Contacts and predicted binding across a two-helix minibinder for a DUF3347 domain

The target is a DUF3347 domain-containing protein from Maribacter; the sequence shown may be one domain of it. The binding site poses a mixed chemical problem. Phe136, Pro138, Met139 and Met164 offer a greasy surface, with Met11, Leu15 and Cys19 on neighbouring helices. Set around this surface are charged and polar groups: the lysines Lys163 and Lys169, the acid Glu142, and the hydroxyl of Tyr160. A binder therefore has to cover nonpolar surface while giving the charged groups suitable partners.

Target sequence: MKKVTIALMTMILMLSLACKEEKKVAEPSNQEPAIEKQSKDMAAASFDDESTYALFKEYQKLRVALVETAPDKAKVAAEEMKAAVGESFTEISTLADEISKAGDVEKQREQFSQLTEKVEPIFKGSIEGGEIYKQFCPMAFEGKGGYWISDASEIRNPYYGDKMLTCGKVTETIQ

The binder is a 63-residue minibinder with two helices that both face the site. In the starting design, helix 1 places Glu12 in a salt bridge with the target's Lys163, Glu19 in a hydrogen bond with Tyr160, and Ile22, Ala23 and Tyr26 over Met139, Pro138 and their neighbours. Helix 2 lays Ile42, Met45 and Ile46 along Phe136 and Pro138, and Phe52 and Leu53 against Met164.

Starting design: QRRERRERIQQEMQRIRREIRIALRYLRELLSGPPSPEEQEIIEMILQALRFLMREYRRLAQQ

The predicted pose of the binder on its target:
């Protein structure tokens, strides 16, 4: 109890200081000459199997749709994913079908979290070039946390979209 | 821009308060004992989320 009380008070003070220091940041962060290709400086991920690469591309489209809070785009990406996996990945096909039929983005996000658990070992087992990033937000799903896999190290949260876009951290670089 | 916009702002502020409560509950649990290095990383992520949520709350309250 004493440690929690002290930490809470320190936390409040740090939040106040952070607000002040943030107003002082009028520095050359606007000078980003690397806008053109810096985020794509890493080689695109490659896989030893065309089906896994197709699955990865549809997974990225689905992730981006959820970042944008776009359930219609997520539906289309899920339909394409279902078509791409065929009979080899029954659990993935089932989750993709459920995502395409969910009707709201919050249900799609719940199913996307489960889908991430299923595709992770497939991507890890097949990747042969480039890097992909396992990312985590502890706030997702009422504090249960949520993972996703991105082709970019930049954090763009698919569980919150604009509500908390930068919530997360790279927890594993998969190569 | 009228009653409906104000209601959407209030709904969003209510959602932000709920997220803040979740974050504070999580911190309380993580700080119940000395945090591990992994738990310290989670604490830092939650603090960043709190900073964002409080900024958004203040922005909406000024509308």
């Amino acid at each position: 109890m004493k440690k929690v009380t002290i930490a809470l008070m320190t936390m409040i003070l740090m939040l106040s200081l952070a607000c002040k220091e943030e107003k002082k940041v009028a520095e050359p962060s606007n000078q980003e000459p690397a806008i053109e290709k810096q985020s794509k400086d890493m080689a695109a991920a490659s896989f030893d199997d065309e089906s896994t690469y197709a699955l990865f591309k549809e997974y990225q489209k689905l992730r981006v749709a959820l970042v944008e809070t776009a359930p219609d785009k997520a539906k289309v990406a899920a339909e394409e994913m279902k078509a791409a996996v065929g009979e080899s990945f029954t659990e993935i096909s089932t989750l993709a079908d459920e995502i395409s039929k969910a009707g709201d983005v919050e249900k799609q996000r719940e199913q996307f979290s489960q889908l991430t658990e299923k595709v992770e070992p497939i991507f890890k087992g097949s990747i042969e070039g480039g890097e992909i990033y396992k990312q985590f937000c502890p706030m997702a799903f009422e504090g249960k946390g949520g993972y996703w896999i991105s082709d970019a190290s930049e954090i763009r949260n698919p569980y919150y979209g604009d509500k908390m876009l930068t919530c997360g951290k790279v927890t594993e670089t998969i190569q | 821009q009228r009653r409906e916009r104000r209601e959407r702002i209030q709904q969003e502020m209510q959602r932000i308060r709920r997220e803040i409560r979740i974050a504070l509950r999580y911190l309380r649990e993580l700080l119940s004992g000395p945090p591990s290095p992994e738990e310290q990383e989670i604490i830092e992520m939650i603090l960043q989320a709190l900073r964002f949520l409080m900024r958004e709350y203040r922005r909406l309250a000024q509308q």

Every structure and every binding outcome described here is a computed estimate, and none has been tested by measurement. Each step applies its edit to the best design so far, and an edit is kept only if predicted binding improves.

The first step makes the edit glutamate 41 to aspartate, on helix 2. The glutamate only grazes the target's Lys169. When introduced into this binder, aspartate 41 is predicted to improve binding to the target, and it is carried forward. In the model, Asp41 forms a salt bridge with Lys169. Both side chains are negatively charged, so the gain probably reflects a better fit of the shorter acid to this lysine, not a change of charge.

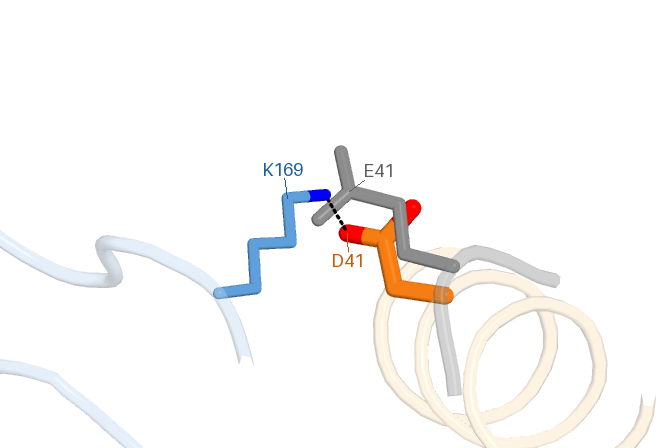
Glutamate 41 to aspartate, with the old side chain in gray, the new one in orange and the target's Lys169 in blue. Only one of the repeated predictions is pictured each time, with dashes for its possible hydrogen bonds; the description keeps to bonds found in a majority of the models.

The next step makes the edit methionine 45 to glutamate, in the middle of helix 2. The methionine lies against the target's Phe136, Pro138, Gly168 and Lys169. Glutamate 45, when placed in the best design so far, is predicted to shift binding to the target unfavorably, and by a large margin; methionine stays. The model gives no reliable placement for this variant, so no new contacts can be read. A likely reason is that a charged side chain is a poor substitute for a nonpolar one beside Phe136 and Pro138, even with a lysine nearby.

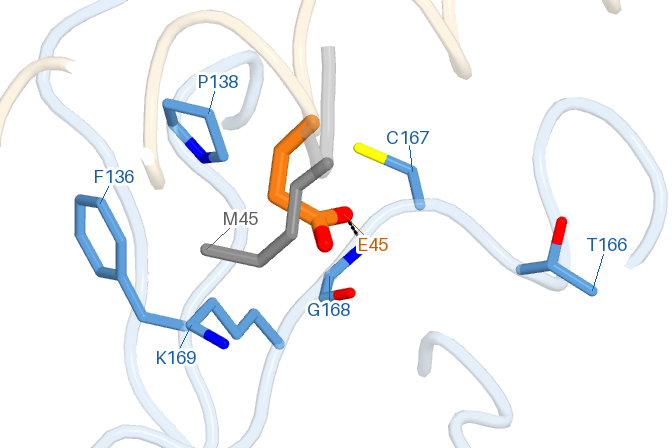
Methionine 45 to glutamate, shown with the target's Phe136, Pro138 and the Thr166 to Lys169 stretch.

Two edits on helix 1 come together in this step: glutamate 19 to lysine and leucine 27 to valine. Glu19 hydrogen-bonds to the target's Tyr160 and rests against it, while Leu27 has only a glancing contact with Leu8. The pair is expected to weaken binding greatly, and neither edit is kept. Again the model offers no trustworthy arrangement of the complex. Lysine 19 would bring positive charge into a region that already holds the target's Lys163, which may contribute, but the two edits are not separated.

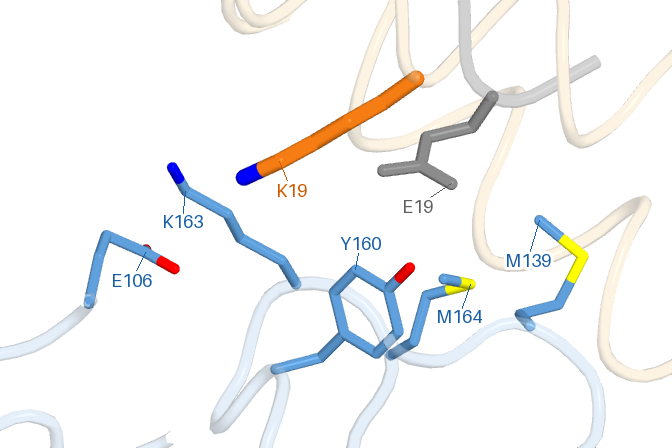
Glutamate 19 to lysine, shown with the target's Glu106, Met139, Tyr160, Lys163 and Met164.

This step also pairs two edits: arginine 18 to histidine on helix 1 and isoleucine 46 to leucine on helix 2. Arg18 has no lasting contact with the target, and Ile46 lies lightly against Pro138 and Met139. Note on the pair: predicted binding goes up, and both edits are carried forward. His18 now hydrogen-bonds to the target's Glu142 and rests against it, and Leu46 sits more firmly on Pro138 and Met139, while Tyr26 gives up its contact with Gly143. A polar partner for an acid and closer nonpolar contact are both plausible gains, but the share owed to each edit is unknown.

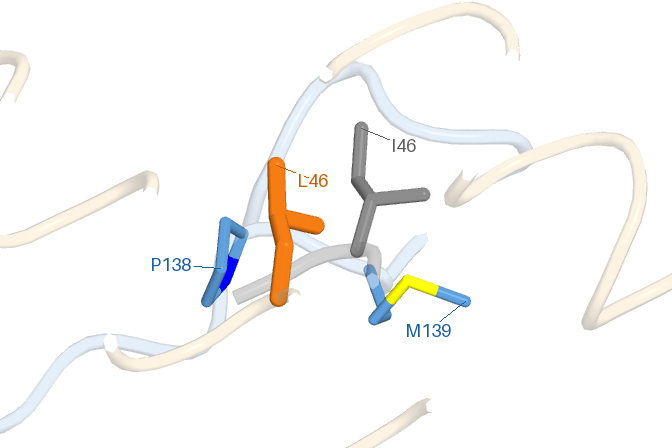
Isoleucine 46 to leucine, shown with the target's Pro138 and Met139.

Next comes glutamate 56 to tyrosine, towards the end of helix 2. The glutamate makes no lasting contact with the target. Judged against the best design so far, tyrosine 56 confers much diminished predicted binding, and glutamate is retained. The new side chain finds no steady partner either, yet the binder settles differently on the target and His18 no longer rests against Glu142. The swap trades a charged side chain for a bulky aromatic one, but the contacts do not show why the effect is so large.

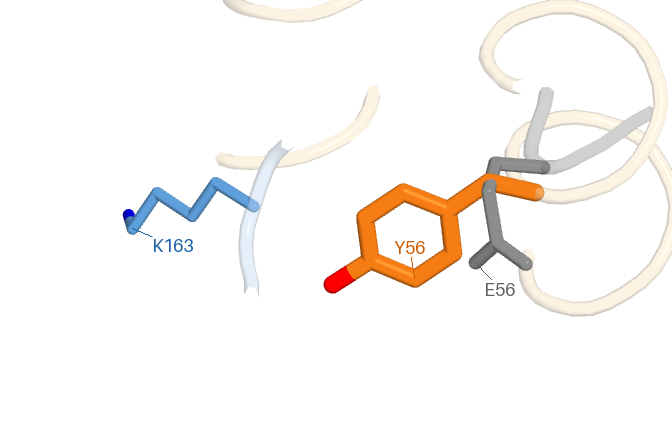
Glutamate 56 to tyrosine, shown with the target's Lys163.

Glutamate 19 to aspartate is the first edit of the following step, and glutamine 40 to alanine, on helix 2, is the second. Glu19 holds its hydrogen bond to Tyr160; Gln40 has no steady contact. When introduced together into this binder, the two edits are predicted to impair binding to the target, so both are dropped. Asp19 keeps only faint contact with Met139, Tyr160 and Met164, and Ala40 touches nothing. The shorter acid may fall short of Tyr160, though the part played by alanine 40 is not isolated.

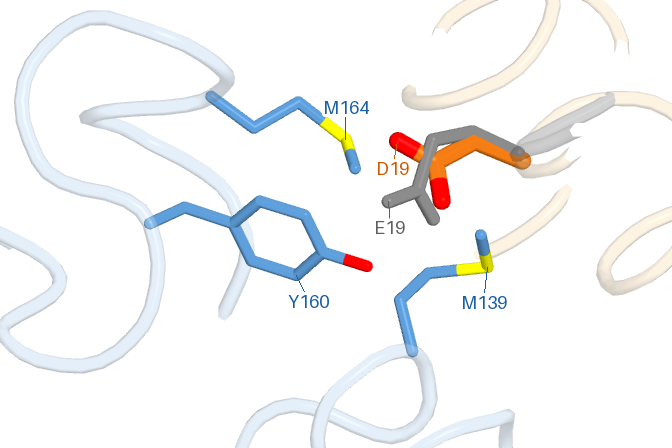
Glutamate 19 to aspartate, shown with the target's Met139, Tyr160 and Met164.

The edit glutamine 11 to glutamate lies on helix 1, at a residue with no steady contact to the target. Glutamate 11, when placed in the best design so far, is predicted to leave binding to the target about where it was, and glutamine is kept. The new acid also lacks a partner. Neighbouring Glu12 loses some of its close contact with the target's Lys163, without a visible cost. An added charge probably matters little where it meets no target residue.

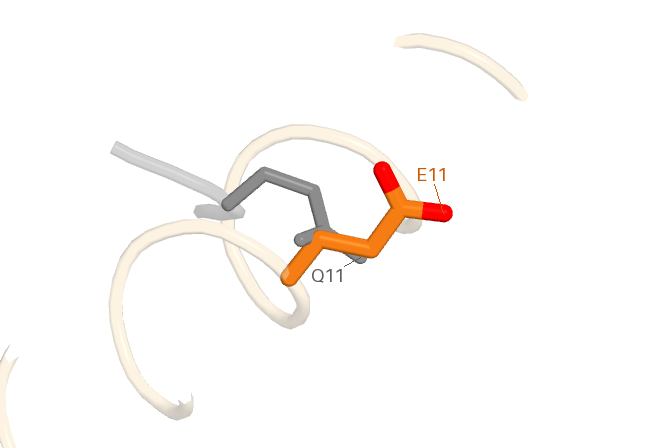
Glutamine 11 to glutamate, with no target residue close enough to be drawn.

Two neighbours on helix 2 change in this step: phenylalanine 52 to methionine and leucine 53 to phenylalanine. Phe52 covers the target's Lys163 and Met164, and Leu53 also lies on Met164. The pair is expected to weaken binding, and the original residues remain. Met52 and Phe53 both still touch Met164, but contact between position 52 and Lys163 is gone. Tyr26 regains Gly143 and Ala49 reaches Met164, while Glu12 loses close contact with Lys163 and Met45 with Phe136. Moving the aromatic ring one position along may suit Lys163 less well, though the two edits cannot be told apart.

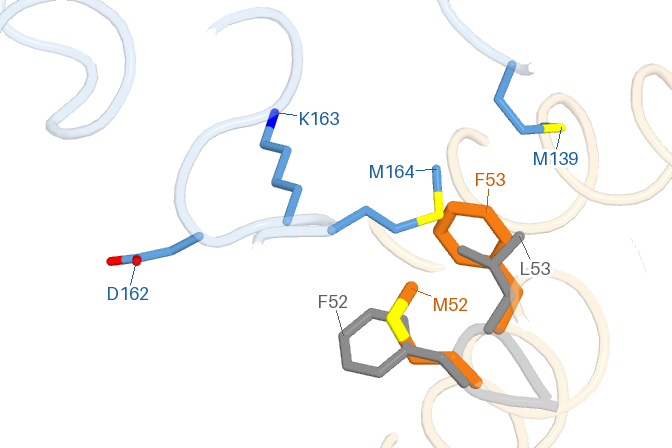
Phenylalanine 52 to methionine and leucine 53 to phenylalanine, shown with the target's Met139, Asp162, Lys163 and Met164.

Here glutamine 1 to glycine, in the loop at the start of the chain, is combined with glutamate 56 to tyrosine, an edit already seen alone. Neither original residue has a steady contact with the target. Note on this pair: predicted binding goes down sharply, and neither edit is retained. The new residues make no lasting contacts, and the binder again shifts on the target. Tyrosine 56 alone gives a similarly large loss, so glycine 1 does not rescue it; whether glycine adds any harm is unclear.

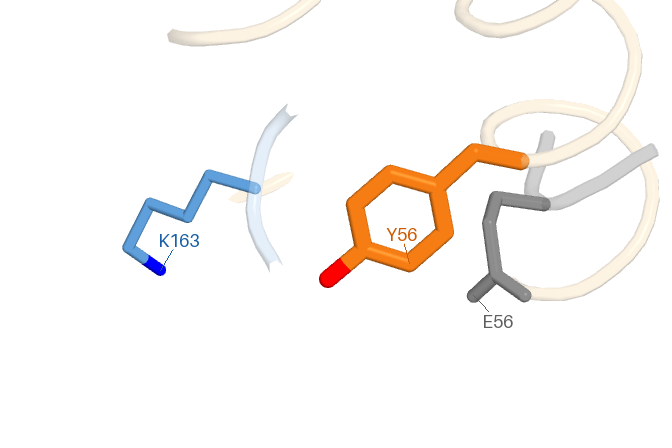
Glutamate 56 to tyrosine in the pair with glycine 1, shown with the target's Lys163.

The edit phenylalanine 52 to glutamine returns to helix 2, where the ring covers the target's Lys163 and Met164. Judged against the best design so far, glutamine 52 confers far weaker predicted binding, and phenylalanine stays. Gln52 still touches Met164 but not Lys163, and the binder moves on the target. The likely reason is the loss of a large nonpolar aromatic surface, which a polar amide does not replace.

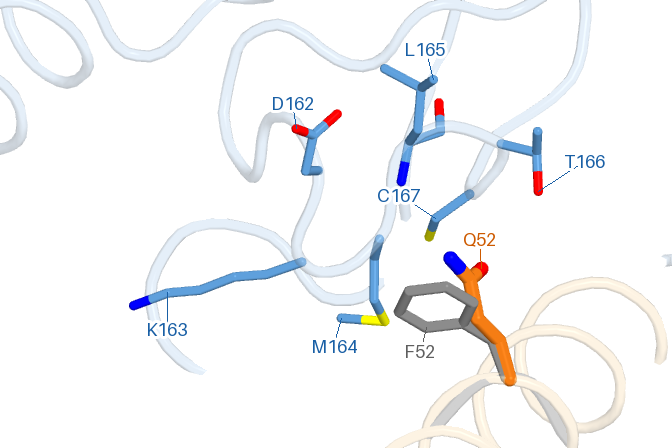
Phenylalanine 52 to glutamine, with the old binder laid onto the new pose, beside the target's Asp162 to Cys167 stretch.

Serine 32 to alanine is an edit at the far end of helix 1, away from any steady target contact. When introduced into this binder, alanine 32 is predicted to have no real effect on binding to the target, and serine is kept. The modelled pose shifts, but Ala32 gains no partner. A small side chain replaces another small one outside the interface, which fits the flat outcome.

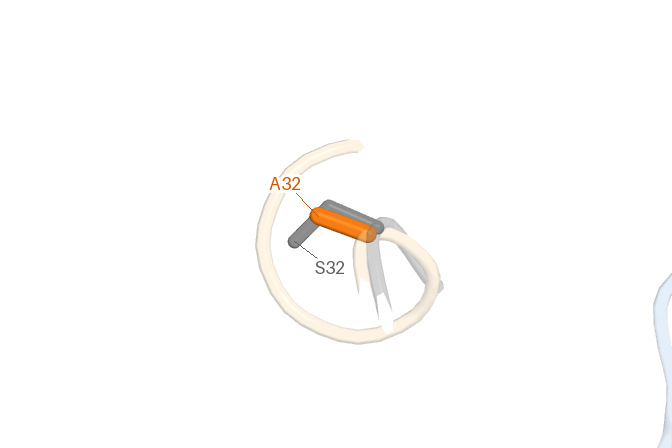
Serine 32 to alanine, with the old binder laid onto the new pose and no target residue close enough to be drawn.

Isoleucine 16 to threonine is the next edit, on helix 1. The isoleucine has no steady contact with the target. Threonine 16, when placed in the best design so far, is predicted to shift binding to the target unfavorably, and it is not kept. This happens although Thr16 hydrogen-bonds to the target's Lys163 and Glu19 gains a salt bridge with the same lysine. The pose shifts, and both Glu12 and Arg15 lose their close contact with Lys163. Threonine is smaller and more polar than isoleucine, but the contacts alone do not settle why the balance is negative.

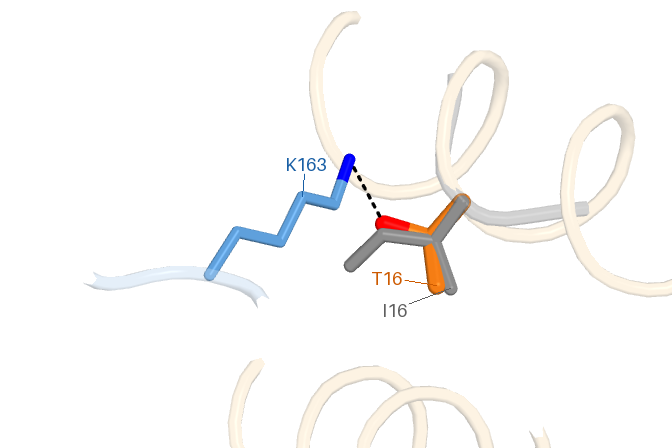
Isoleucine 16 to threonine, with the old binder laid onto the new pose, beside the target's Lys163.

Two helix 1 edits are joined in this step: alanine 23 to proline and tyrosine 26 to tryptophan. Ala23 lies on the target's Met139, and Tyr26 on Pro138. The pair is expected to weaken binding, and both original residues stay. Pro23 still touches Met139, and Trp26 hydrogen-bonds to the backbone of Gly143. The pose moves, however: Ala49 gains Met139, while Glu19 loses its hydrogen bond to Tyr160, Ile42 its contact with Pro138, and Glu12 its close contact with Lys163. Proline generally fits poorly within a helix, which may contribute, but the tryptophan's share is unknown.

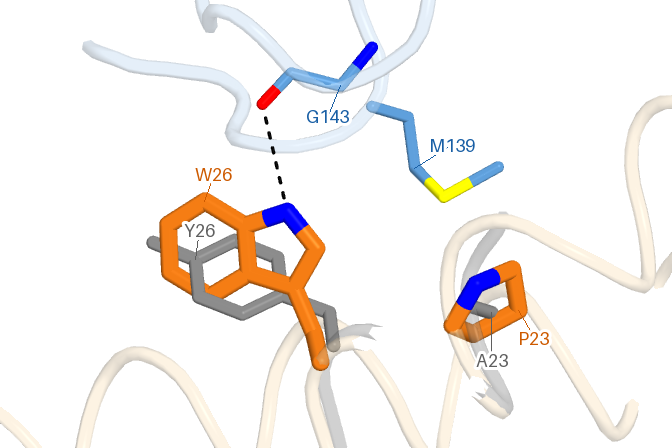
Alanine 23 to proline and tyrosine 26 to tryptophan, with the old binder laid onto the new pose, beside the target's Met139 and Gly143.

The edit arginine 51 to glutamate reverses a charge on helix 2, where the arginine only brushes the target's Cys19. Note on glutamate 51: predicted binding stays about put, and arginine is kept. The new side chain has no steady target contact. With so little contact to lose, even a reversed charge seems to count for little here.

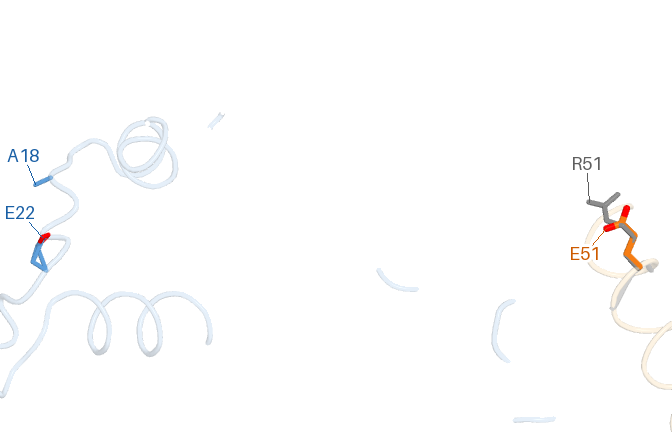
Arginine 51 to glutamate, shown with the target's Ala18 and Glu22.

Arginine 15 to lysine and glutamate 19 to leucine form the next pair of edits, both on helix 1. Arg15 lies along the target's Lys163 despite their like charges, and Glu19 hydrogen-bonds to Tyr160. Judged against the best design so far, the pair confers greatly diminished predicted binding, and neither edit is retained. Lys15 stays near Lys163 without the close contact, Glu12 also loses its close contact there, and Leu19 lies on Met139 and Tyr160. Leucine cannot hydrogen-bond through its side chain, so added nonpolar contact may not repay the lost polar one, though lysine 15 may share the blame.

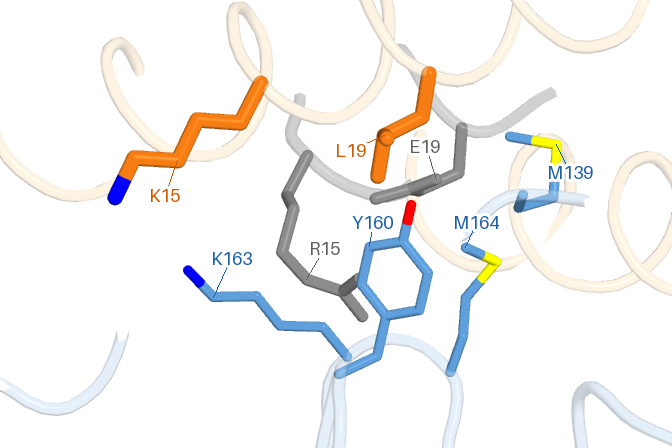
Glutamate 19 to leucine and arginine 15 to lysine, shown with the target's Met139, Tyr160, Lys163 and Met164.

The edit leucine 24 to valine concerns a helix 1 residue with no steady target contact. When introduced into this binder, valine 24 is predicted to have no clear effect on binding to the target, and leucine is kept. Val24 gains no contact, and Glu12 loses some of its closeness to Lys163. One modest nonpolar side chain replaces another, in keeping with the small response.

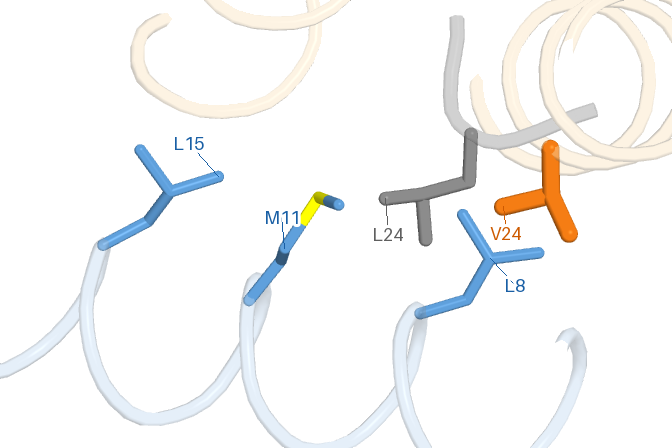
Leucine 24 to valine, shown with the target's Leu8, Met11 and Leu15.

In the next step, the edit is alanine 23 to lysine, on helix 1 where the alanine rests on the target's Met139. Lysine 23, when placed in the best design so far, is predicted to shift binding to the target very unfavorably, and alanine stays. The model finds no dependable placement, so new contacts cannot be described. A long, charged side chain is probably a poor match for a spot where a small nonpolar one meets a methionine.

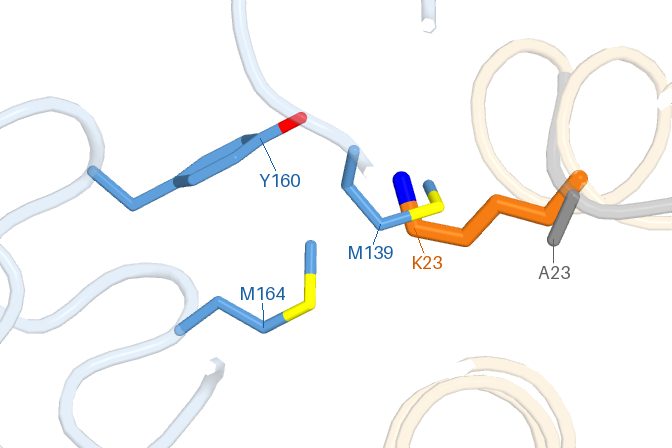
Alanine 23 to lysine, with the variant laid onto the earlier design's pose, beside the target's Met139, Tyr160 and Met164.

Isoleucine 42 to leucine is an edit on helix 2, where the isoleucine lies against the target's Pro138. It is expected to weaken binding severely, and isoleucine is kept. Leu42 has only slight contact with Phe136 and Pro138, the pose shifts, and Met45 loses Phe136. The two side chains are equal in size and polarity, so the difference probably lies in their shape.

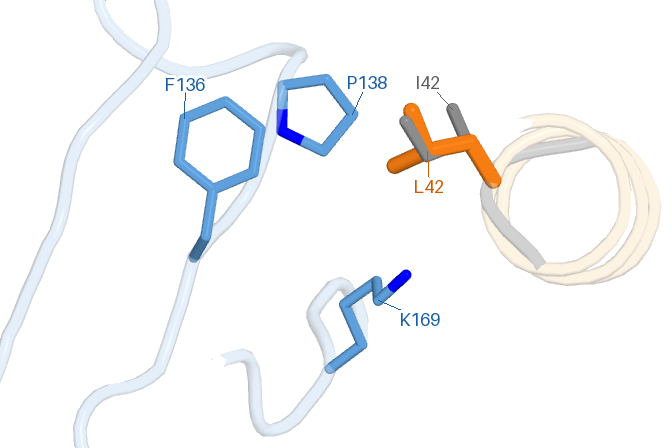
Isoleucine 42 to leucine, with the old binder laid onto the new pose, beside the target's Phe136, Pro138 and Lys169.

The best design overall therefore carries three changes from the start: aspartate 41, histidine 18 and leucine 46. Its predicted binding is far better than that of the starting design, and its modelled interface is confident.

Final design: QRRERRERIQQEMQRIRHEIRIALRYLRELLSGPPSPEEQDIIEMLLQALRFLMREYRRLAQQ

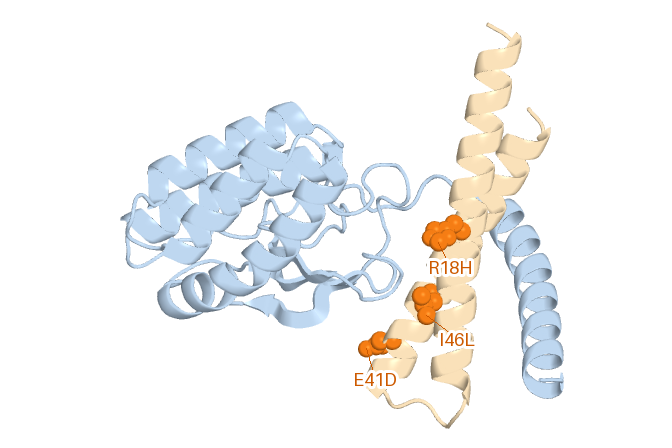
The whole final complex, with the target in pale blue, the binder in pale orange and the side chains that differ from the start as orange spheres.

Taken together, the predictions favor a binder that gives this target a nonpolar core with well-placed polar partners around it. On helix 2, position 45 favors methionine over glutamate against Phe136 and Pro138, position 42 favors isoleucine even over leucine, and position 52 favors phenylalanine over glutamine beside Lys163 and Met164. Methionine at 52 also accompanies a loss, but only alongside a change at 53. On helix 1, position 23 favors a small alanine on Met139: lysine is strongly disfavored, and proline is disfavored in a pair.

Among the polar positions, aspartate 41 suits Lys169 better than glutamate does. Glutamate 19 appears to suit Tyr160, since lysine, aspartate and leucine there all come with losses, though each was tested with a second edit. Histidine 18 facing Glu142 and leucine 46 on Pro138 and Met139 are favored as a pair. Glutamate 12 keeps its salt bridge with Lys163 in the final model, but no edit tests it directly.

Positions 11, 24, 32 and 51 tolerate the single changes tried. Lack of contact does not guarantee tolerance, however: tyrosine at 56 and threonine at 16 are both disfavored, although the residues they replace have no steady contact with the target. The predictions advise against placing charge or an amide in the nonpolar core, and against counting a new hydrogen bond as a gain when the rest of the interface shifts to make it.